Side-chain swaps in a minibinder against T cell receptor alpha variable 26-1

The target is T cell receptor alpha variable 26-1, a mammalian variable segment of the receptor with which T cells recognize antigen. The site runs along two stretches of target strand and their neighboring loops, and the binder is a 65-residue miniprotein. All structures and outcomes here are model predictions, not experimental results.

Target sequence: MRLVARVTVFLTFGTIIDAKTTQPTSMDCAEGRAANLPCNHSTISGNEYVYWYRQIHSQGPQYIIHGLKNNETNEMASLIITEDRKSSTLILPHATLRDTAVYYCIVRV

Starting binder sequence: DAIELFLEILEEYDEDVLPDGFESVEELREFMREAIENSDGEFVLFLFEFDDGDDHINISVLARR

At the start, the binder's first strand pairs backbone to backbone with target Thr25, Met27 and Cys29, and its second with target Ala101, Tyr103 and Cys105. Its first helix rests against target Gln55 to His57 and Val102. Each mutant is built on and compared with the current lead, the best design so far, which is initially the starting binder.

The first mutant combines F43R, L45G and F48Y on the binder's first strand. Phe43 lies against target Cys29 to Glu31, Ala95 to Leu97 and Thr100, Leu45 against target Met27 and Leu37, and Phe48 against target Pro24. This variant is predicted to be a much weaker binder than the current lead, and the model cannot place it reliably. Putting a charge into a largely nonpolar patch and removing a packed leucine are both plausible costs, though the swaps cannot be judged separately.

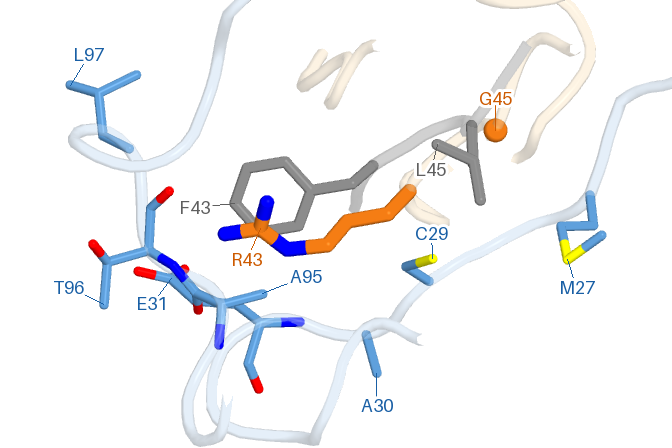
F43R and L45G laid onto the earlier pose near target Met27, Cys29 and Leu97, with old side chains gray, new ones orange and target residues blue. The close-ups each come from a single predicted structure, whose polar contacts are dashed; the text counts only contacts that most of the models share.

S39A changes a binder loop serine that hydrogen-bonds to target Asp28. The swap is predicted to have a neutral influence on binding, and the lead stays. Ala39 only grazes Asp28, while binder Asp51 gains a backbone pairing with target Lys20. The serine's bond appears dispensable, perhaps because water can replace it.

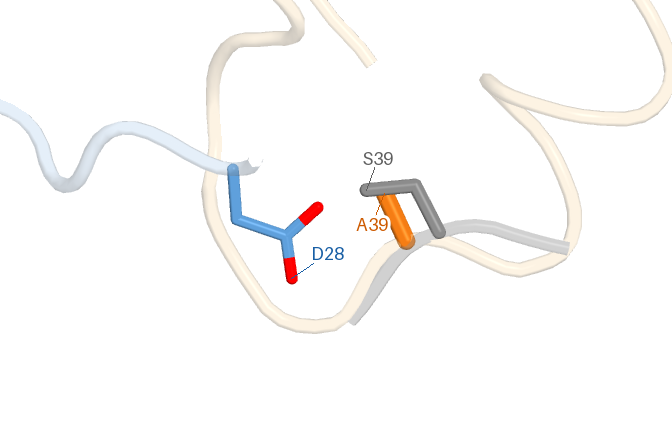
S39A beside target Asp28.

Next come E42N, D52H and A63H. Binder Glu42, on the first strand, pairs with the backbone of target Cys29 and hydrogen-bonds to that of target Glu31, despite the two glutamates' like charges. Loop residue Asp52 and second-strand Ala63 hardly reach target Gly14 and Thr100, respectively. Computed binding is weaker than that of the current lead. His63 settles against Thr100, but Asn42 and His52 make only faint contact, the binder shifts, and its Phe43 loses target Ala30 and Thr100. Disturbed packing there may explain the decline.

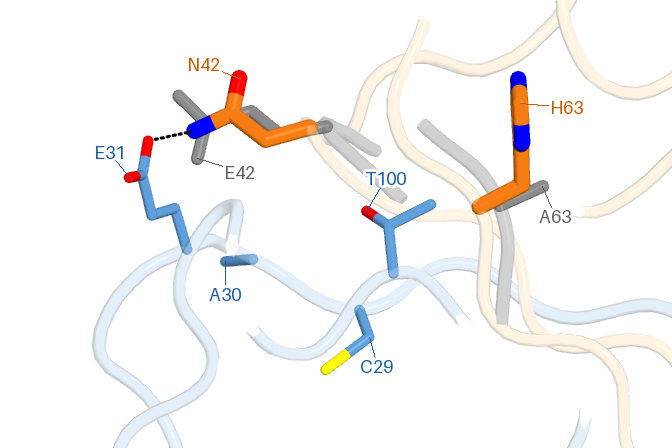
E42N and A63H with target Cys29, Ala30, Glu31 and Thr100.

A2W replaces a small residue in the binder's first helix that sits against target Ala101. The variant is predicted to be strongly affinity-lowering, and no dependable binding pose emerges. There is probably too little room for an indole ring where a methyl group already meets the target.

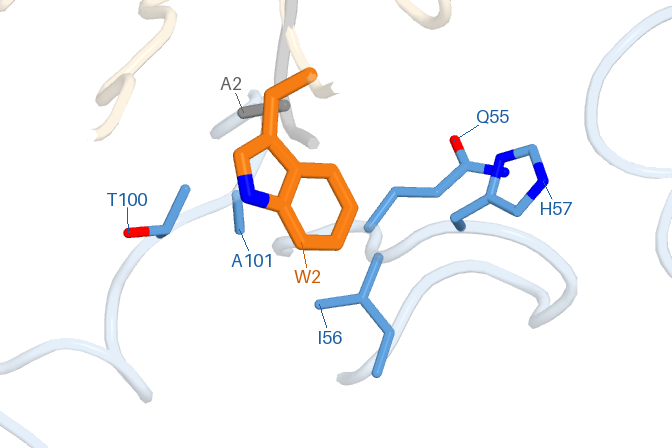
A2W near target Gln55 to His57, Thr100 and Ala101.

S60L falls on the binder's second strand, where the serine touches target Leu37 and pairs with the backbone of target Tyr103. This variant is predicted to be a stronger binder than the current lead and takes its place. Leu60 keeps both interactions and also reaches target Pro38 and Trp52, although binder Phe6 and Leu47 each give up a contact. The leucine likely fills a hydrophobic space for which serine is too small and polar.

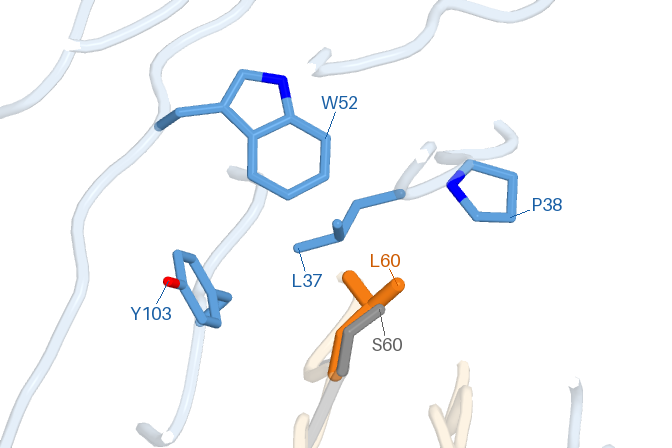
S60L among target Leu37, Pro38, Trp52 and Tyr103.

F43R, L60I and R64K are tried together. Binder Phe43 covers the target patch from Cys29 to Leu97, Leu60 meets target Leu37, Pro38 and Trp52, and Arg64, ending the second strand, leans on Leu97. The combination is predicted to strongly disfavor binding. The binder moves, and Arg43 retains only its Cys29 backbone pairing and the Leu97 contact. Ile60 misses Pro38, and Lys64 merely brushes target Thr100. All three lose packing, so none can be blamed alone, though Arg43 has now appeared in two sharp declines.

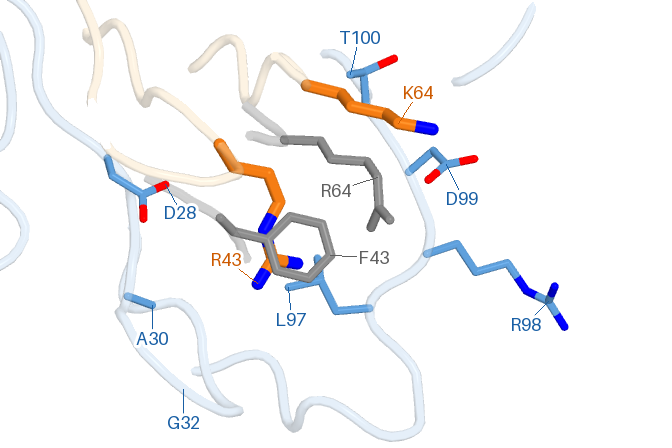
F43R and R64K near target Ala30, Leu97 and Thr100.

The next mutant carries L47I, F50Y and I59S. On the binder's first strand, Leu47 pairs with the backbone of target Thr25 and Phe50 skims target Phe10; on the second, Ile59 rests on target Tyr104. Predicted binding is far weaker than that of the current lead, and the model settles on no clear arrangement. Losing nonpolar cover over Tyr104 is one possible cause, but the other two swaps may contribute.

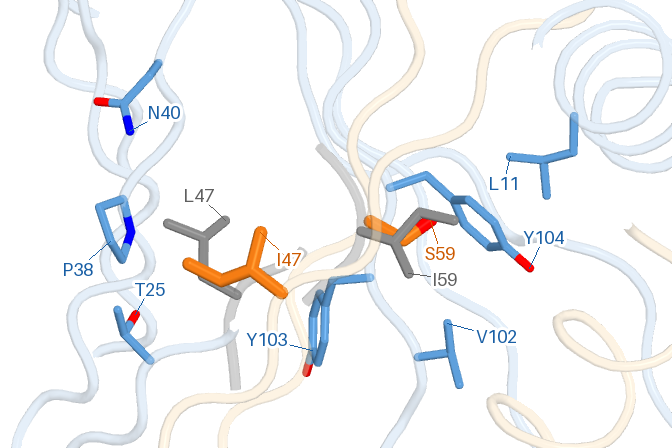
L47I and I59S laid onto the earlier pose near target Thr25, Pro38 and Tyr104.

I57L reshapes a second-strand binder residue that contacts target Phe10 and Ile106. The variant is predicted to be affinity-preserving and is not kept. Leu57 meets target Leu3 instead, suggesting that one hydrophobic contact can stand in for another here.

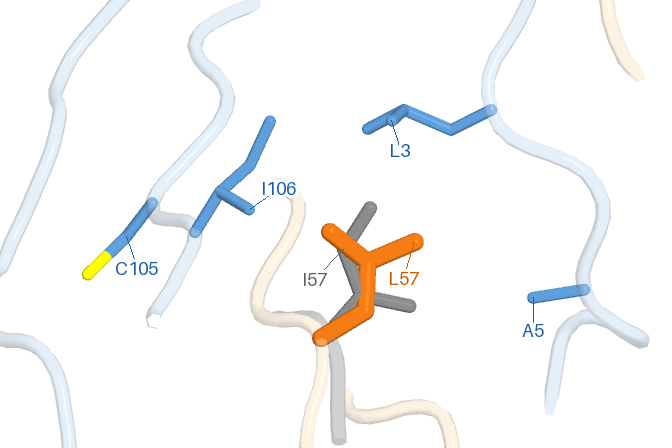
I57L near target Leu3 and Ile106, with the old binder laid onto the new pose.

A35F and I59T follow. Ala35, in the binder's second helix, scarcely touches target Ser26, and binder Ile59 lies on target Tyr104. This variant is predicted to be a weaker binder than the current lead. Phe35 adds packing with target Pro24 and Ser26, and Thr59 still meets Tyr104, but binder Ile57 loses target Ile106. The contacts give no clear explanation. As with serine, a smaller, polar residue at 59 accompanies a decline, though neither was tried alone.

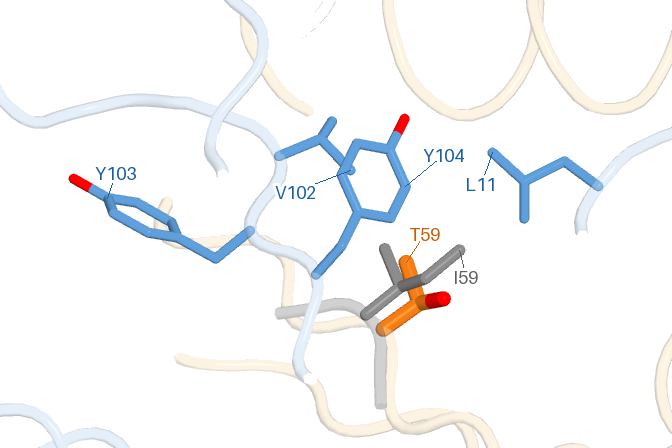
I59T with target Val102, Tyr103 and Tyr104.

Y13F removes the hydroxyl from a binder loop tyrosine that, in this lead, touches target Leu11. Its predicted influence on binding is neutral, so the lead is unchanged. Binder Phe13 holds no consistent contact with the target, which suggests that the tyrosine's contact is worth little.

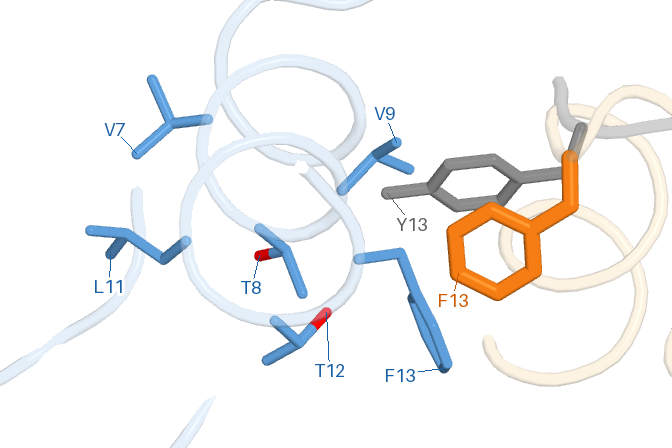
Y13F beside the target stretch from Val7 to Phe13.

F31Y and L47Q come as a pair. Phe31, in the binder's second helix, rests on target Pro24, and binder Leu47 pairs with the backbone of target Thr25. Modelled binding is stronger than that of the current lead, and both swaps are carried forward. Tyr31 stays on Pro24. Gln47 keeps the strand pairing, packs against target Pro38 and hydrogen-bonds to its backbone, while binder Asp20 gains a backbone hydrogen bond with target Thr21. The glutamine's amide, able to satisfy a backbone group as leucine cannot, is an attractive explanation, but Tyr31 may share the credit.

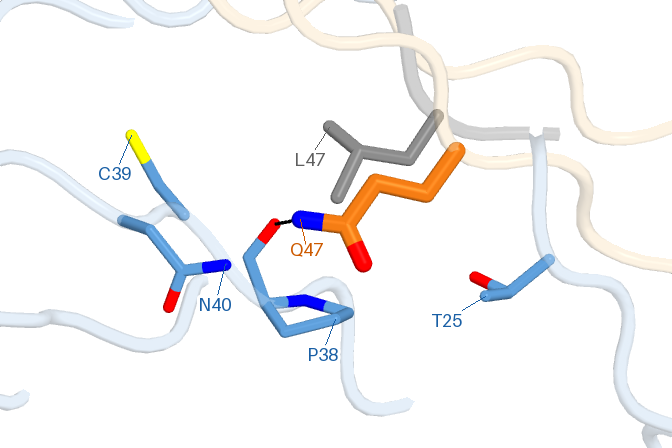
L47Q with target Thr25, Pro38, Cys39 and Asn40.

E42N now appears alone. Binder Glu42 pairs with the backbone of target Cys29 and presses against the like-charged target Glu31. The variant is predicted to be affinity-preserving and is not adopted. Asn42 contacts Cys29 and target Ala30 without the backbone pairing, and binder Arg64 forms a salt bridge with Glu31. Relief of repulsion may offset the lost pairing. The result also hints that the earlier decline with E42N involved the histidines.

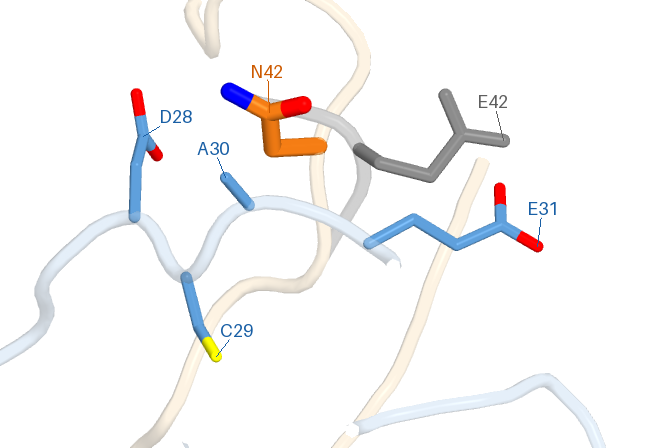
E42N beside target Asp28 to Glu31.

Y13F returns on the updated lead, where binder Tyr13 touches target Val9 and Phe13. This variant is predicted to be no different from the current lead in binding, and is set aside. The new ring meets target Leu11, Phe13 and Ile16. Its partners vary between models, so this loop probably has no firm seat on the target.

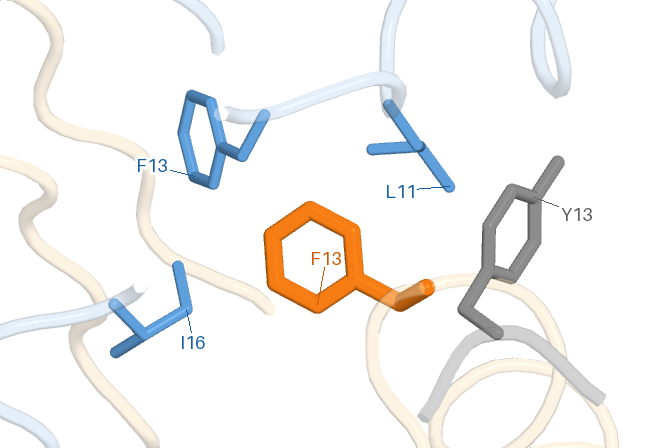
Y13F near target Leu11, Phe13 and Ile16, with the old binder laid onto the new pose.

E42F and L62S change both binder strands. Glu42 pairs with target Cys29 next to Glu31, while Leu62 pairs with target Ala101 and packs against target Asp99, Thr100 and Tyr103. Together the swaps are predicted to disfavor binding. Phe42 spreads over target Ala30, Glu31 and Leu97 but loses the backbone pairing, and binder Phe43 loses Ala30 and Glu31. Ser62 keeps only its pairing and the Tyr103 contact. Since Asn42 gave up the same Cys29 pairing without evident cost, the likelier causes are the smaller residue at 62 or crowding by the new ring.

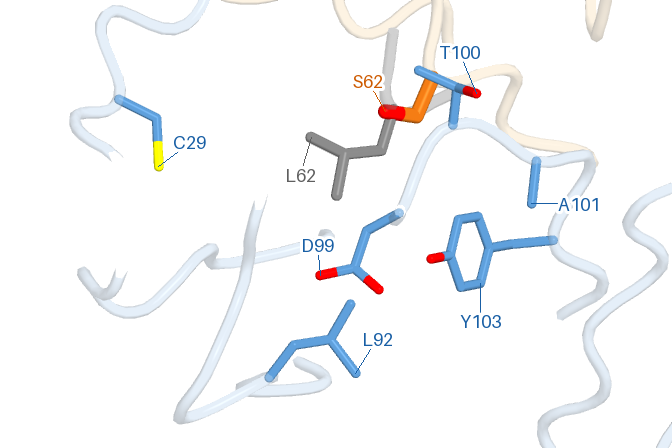
L62S with target Asp99, Thr100, Ala101 and Tyr103.

F46A and E49D shorten two side chains on the binder's first strand. Phe46 lies on target Ser26, and Glu49 touches and hydrogen-bonds to target Asn40. Computed binding is much weaker than that of the current lead. Ala46 just skims target Thr25, Asp49 makes faint contact with target Lys20 to Thr22, and binder Asn58 also loses its bond to the Asn40 backbone. Reach seems to matter, for the ring, the hydrogen bonds around Asn40, or both.

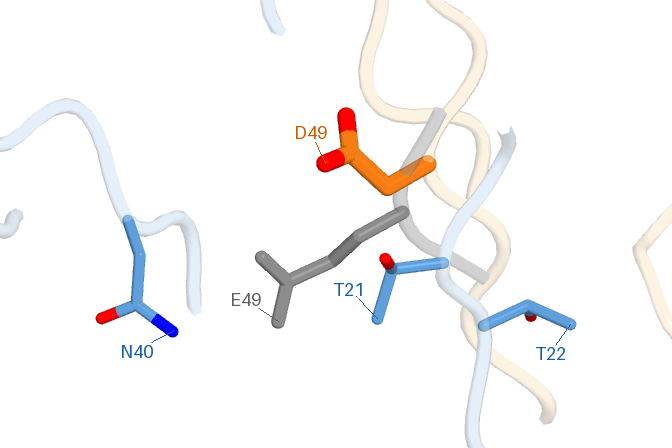
E49D near target Thr21, Thr22 and Asn40.

Another mutant joins Y13F, A35R and F43L. Binder Tyr13 touches target Val9 and Phe13, Ala35 has no lasting target contact, and Phe43 covers the patch that includes target Cys29 and Leu97. The variant is predicted to be affinity-enhancing and becomes the current lead with all three swaps. Arg35 packs against and hydrogen-bonds to target Ser26 and forms a salt bridge with target Asp28. Leu43 keeps the backbone pairing but packs only against Cys29 and Leu97, and binder Phe13 lightly brushes target Thr8 and Ile16. Y13F was neutral alone, so the gain probably comes from the other two, with the arginine's charge complementarity the most visible candidate.

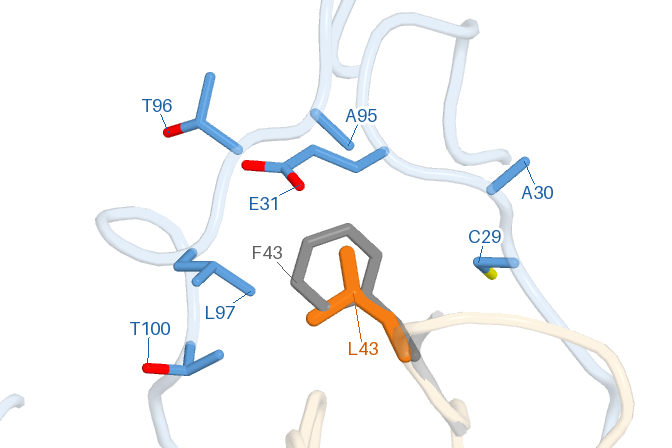
F43L with target Cys29 to Glu31, Ala95 to Leu97 and Thr100.

N58G, I59Y and A63K all lie on the binder's second strand. Asn58 touches target Cys39, hydrogen-bonds to the backbone of target Asn40 and pairs with target Cys105. Ile59 rests on target Tyr104, and Ala63 hardly meets target Thr100. This variant is predicted to be a far weaker binder than the current lead, with no trustworthy pose. Glycine removes the asparagine's amide and may loosen the strand, and the two larger residues may fit poorly, but their shares are unknown.

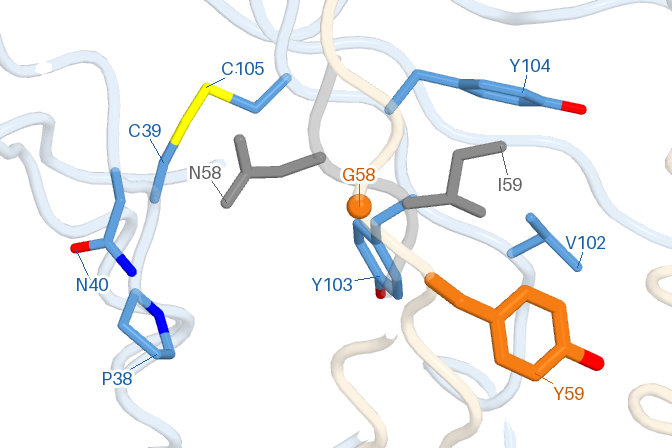
N58G and I59Y laid onto the earlier pose near target Cys39, Asn40, Tyr104 and Cys105.

G41A adds a methyl group to a binder loop that grazes target Asp28 and Cys29. The swap is predicted to have a neutral influence on binding and is not kept. Ala41 packs against Asp28 and binder Ser39 hydrogen-bonds to it, while binder Asp40 and Glu42 lose their backbone bonds to Asp28 and Cys29, respectively. The gains and losses appear to cancel.

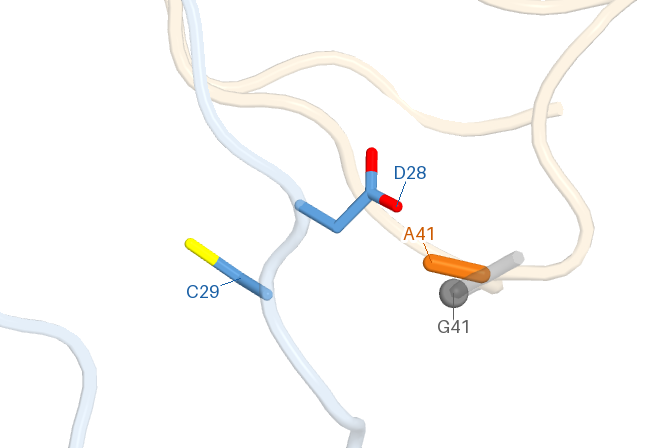
G41A beside target Asp28 and Cys29.

The best design overall carries Y13F, F31Y, A35R, F43L, L47Q and S60L. It is predicted to bind far better than the starting binder, and its interface is modelled with confidence.

Final binder sequence: DAIELFLEILEEFDEDVLPDGFESVEELREYMRERIENSDGELVLFQFEFDDGDDHINILVLARR

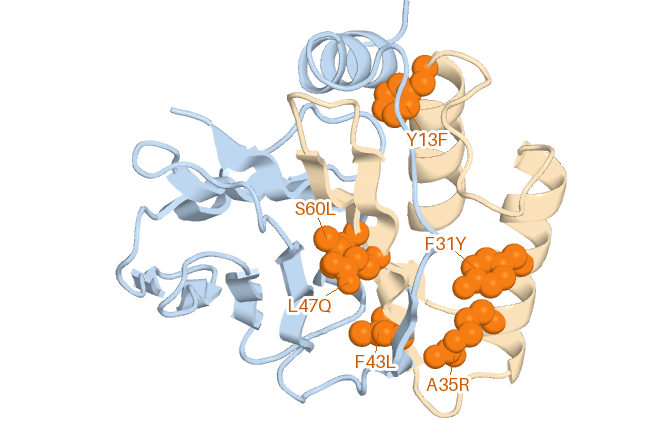
The final complex, with the target pale blue, the binder pale orange and the side chains that differ from the start as orange spheres.

The predictions favor a binder whose two strands pair with the target's backbone, one along Thr25 to Cys29 and the other along Ala101 to Cys105, with hydrophobic side chains filling the space around them. The clearest preference is for leucine over serine at binder position 60, against target Leu37, Pro38 and Trp52. On evidence from combined swaps, the favored designs also have leucine or phenylalanine at 43, leucine at 45 and 62, phenylalanine at 46 and isoleucine at 59. Their polar residues reach specific partners: binder Arg35 to target Ser26 and Asp28, Gln47 to the target Pro38 backbone, and Glu49 and Asn58 to target Asn40.

Binder positions 13, 39, 41, 42 and 57 tolerate the modest single swaps tried, with no predicted gain. The models argue against tryptophan at position 2 and, less cleanly, against arginine at 43, smaller polar residues at 59 and 62, and trimming the strand side chains at 45, 46, 49 and 58.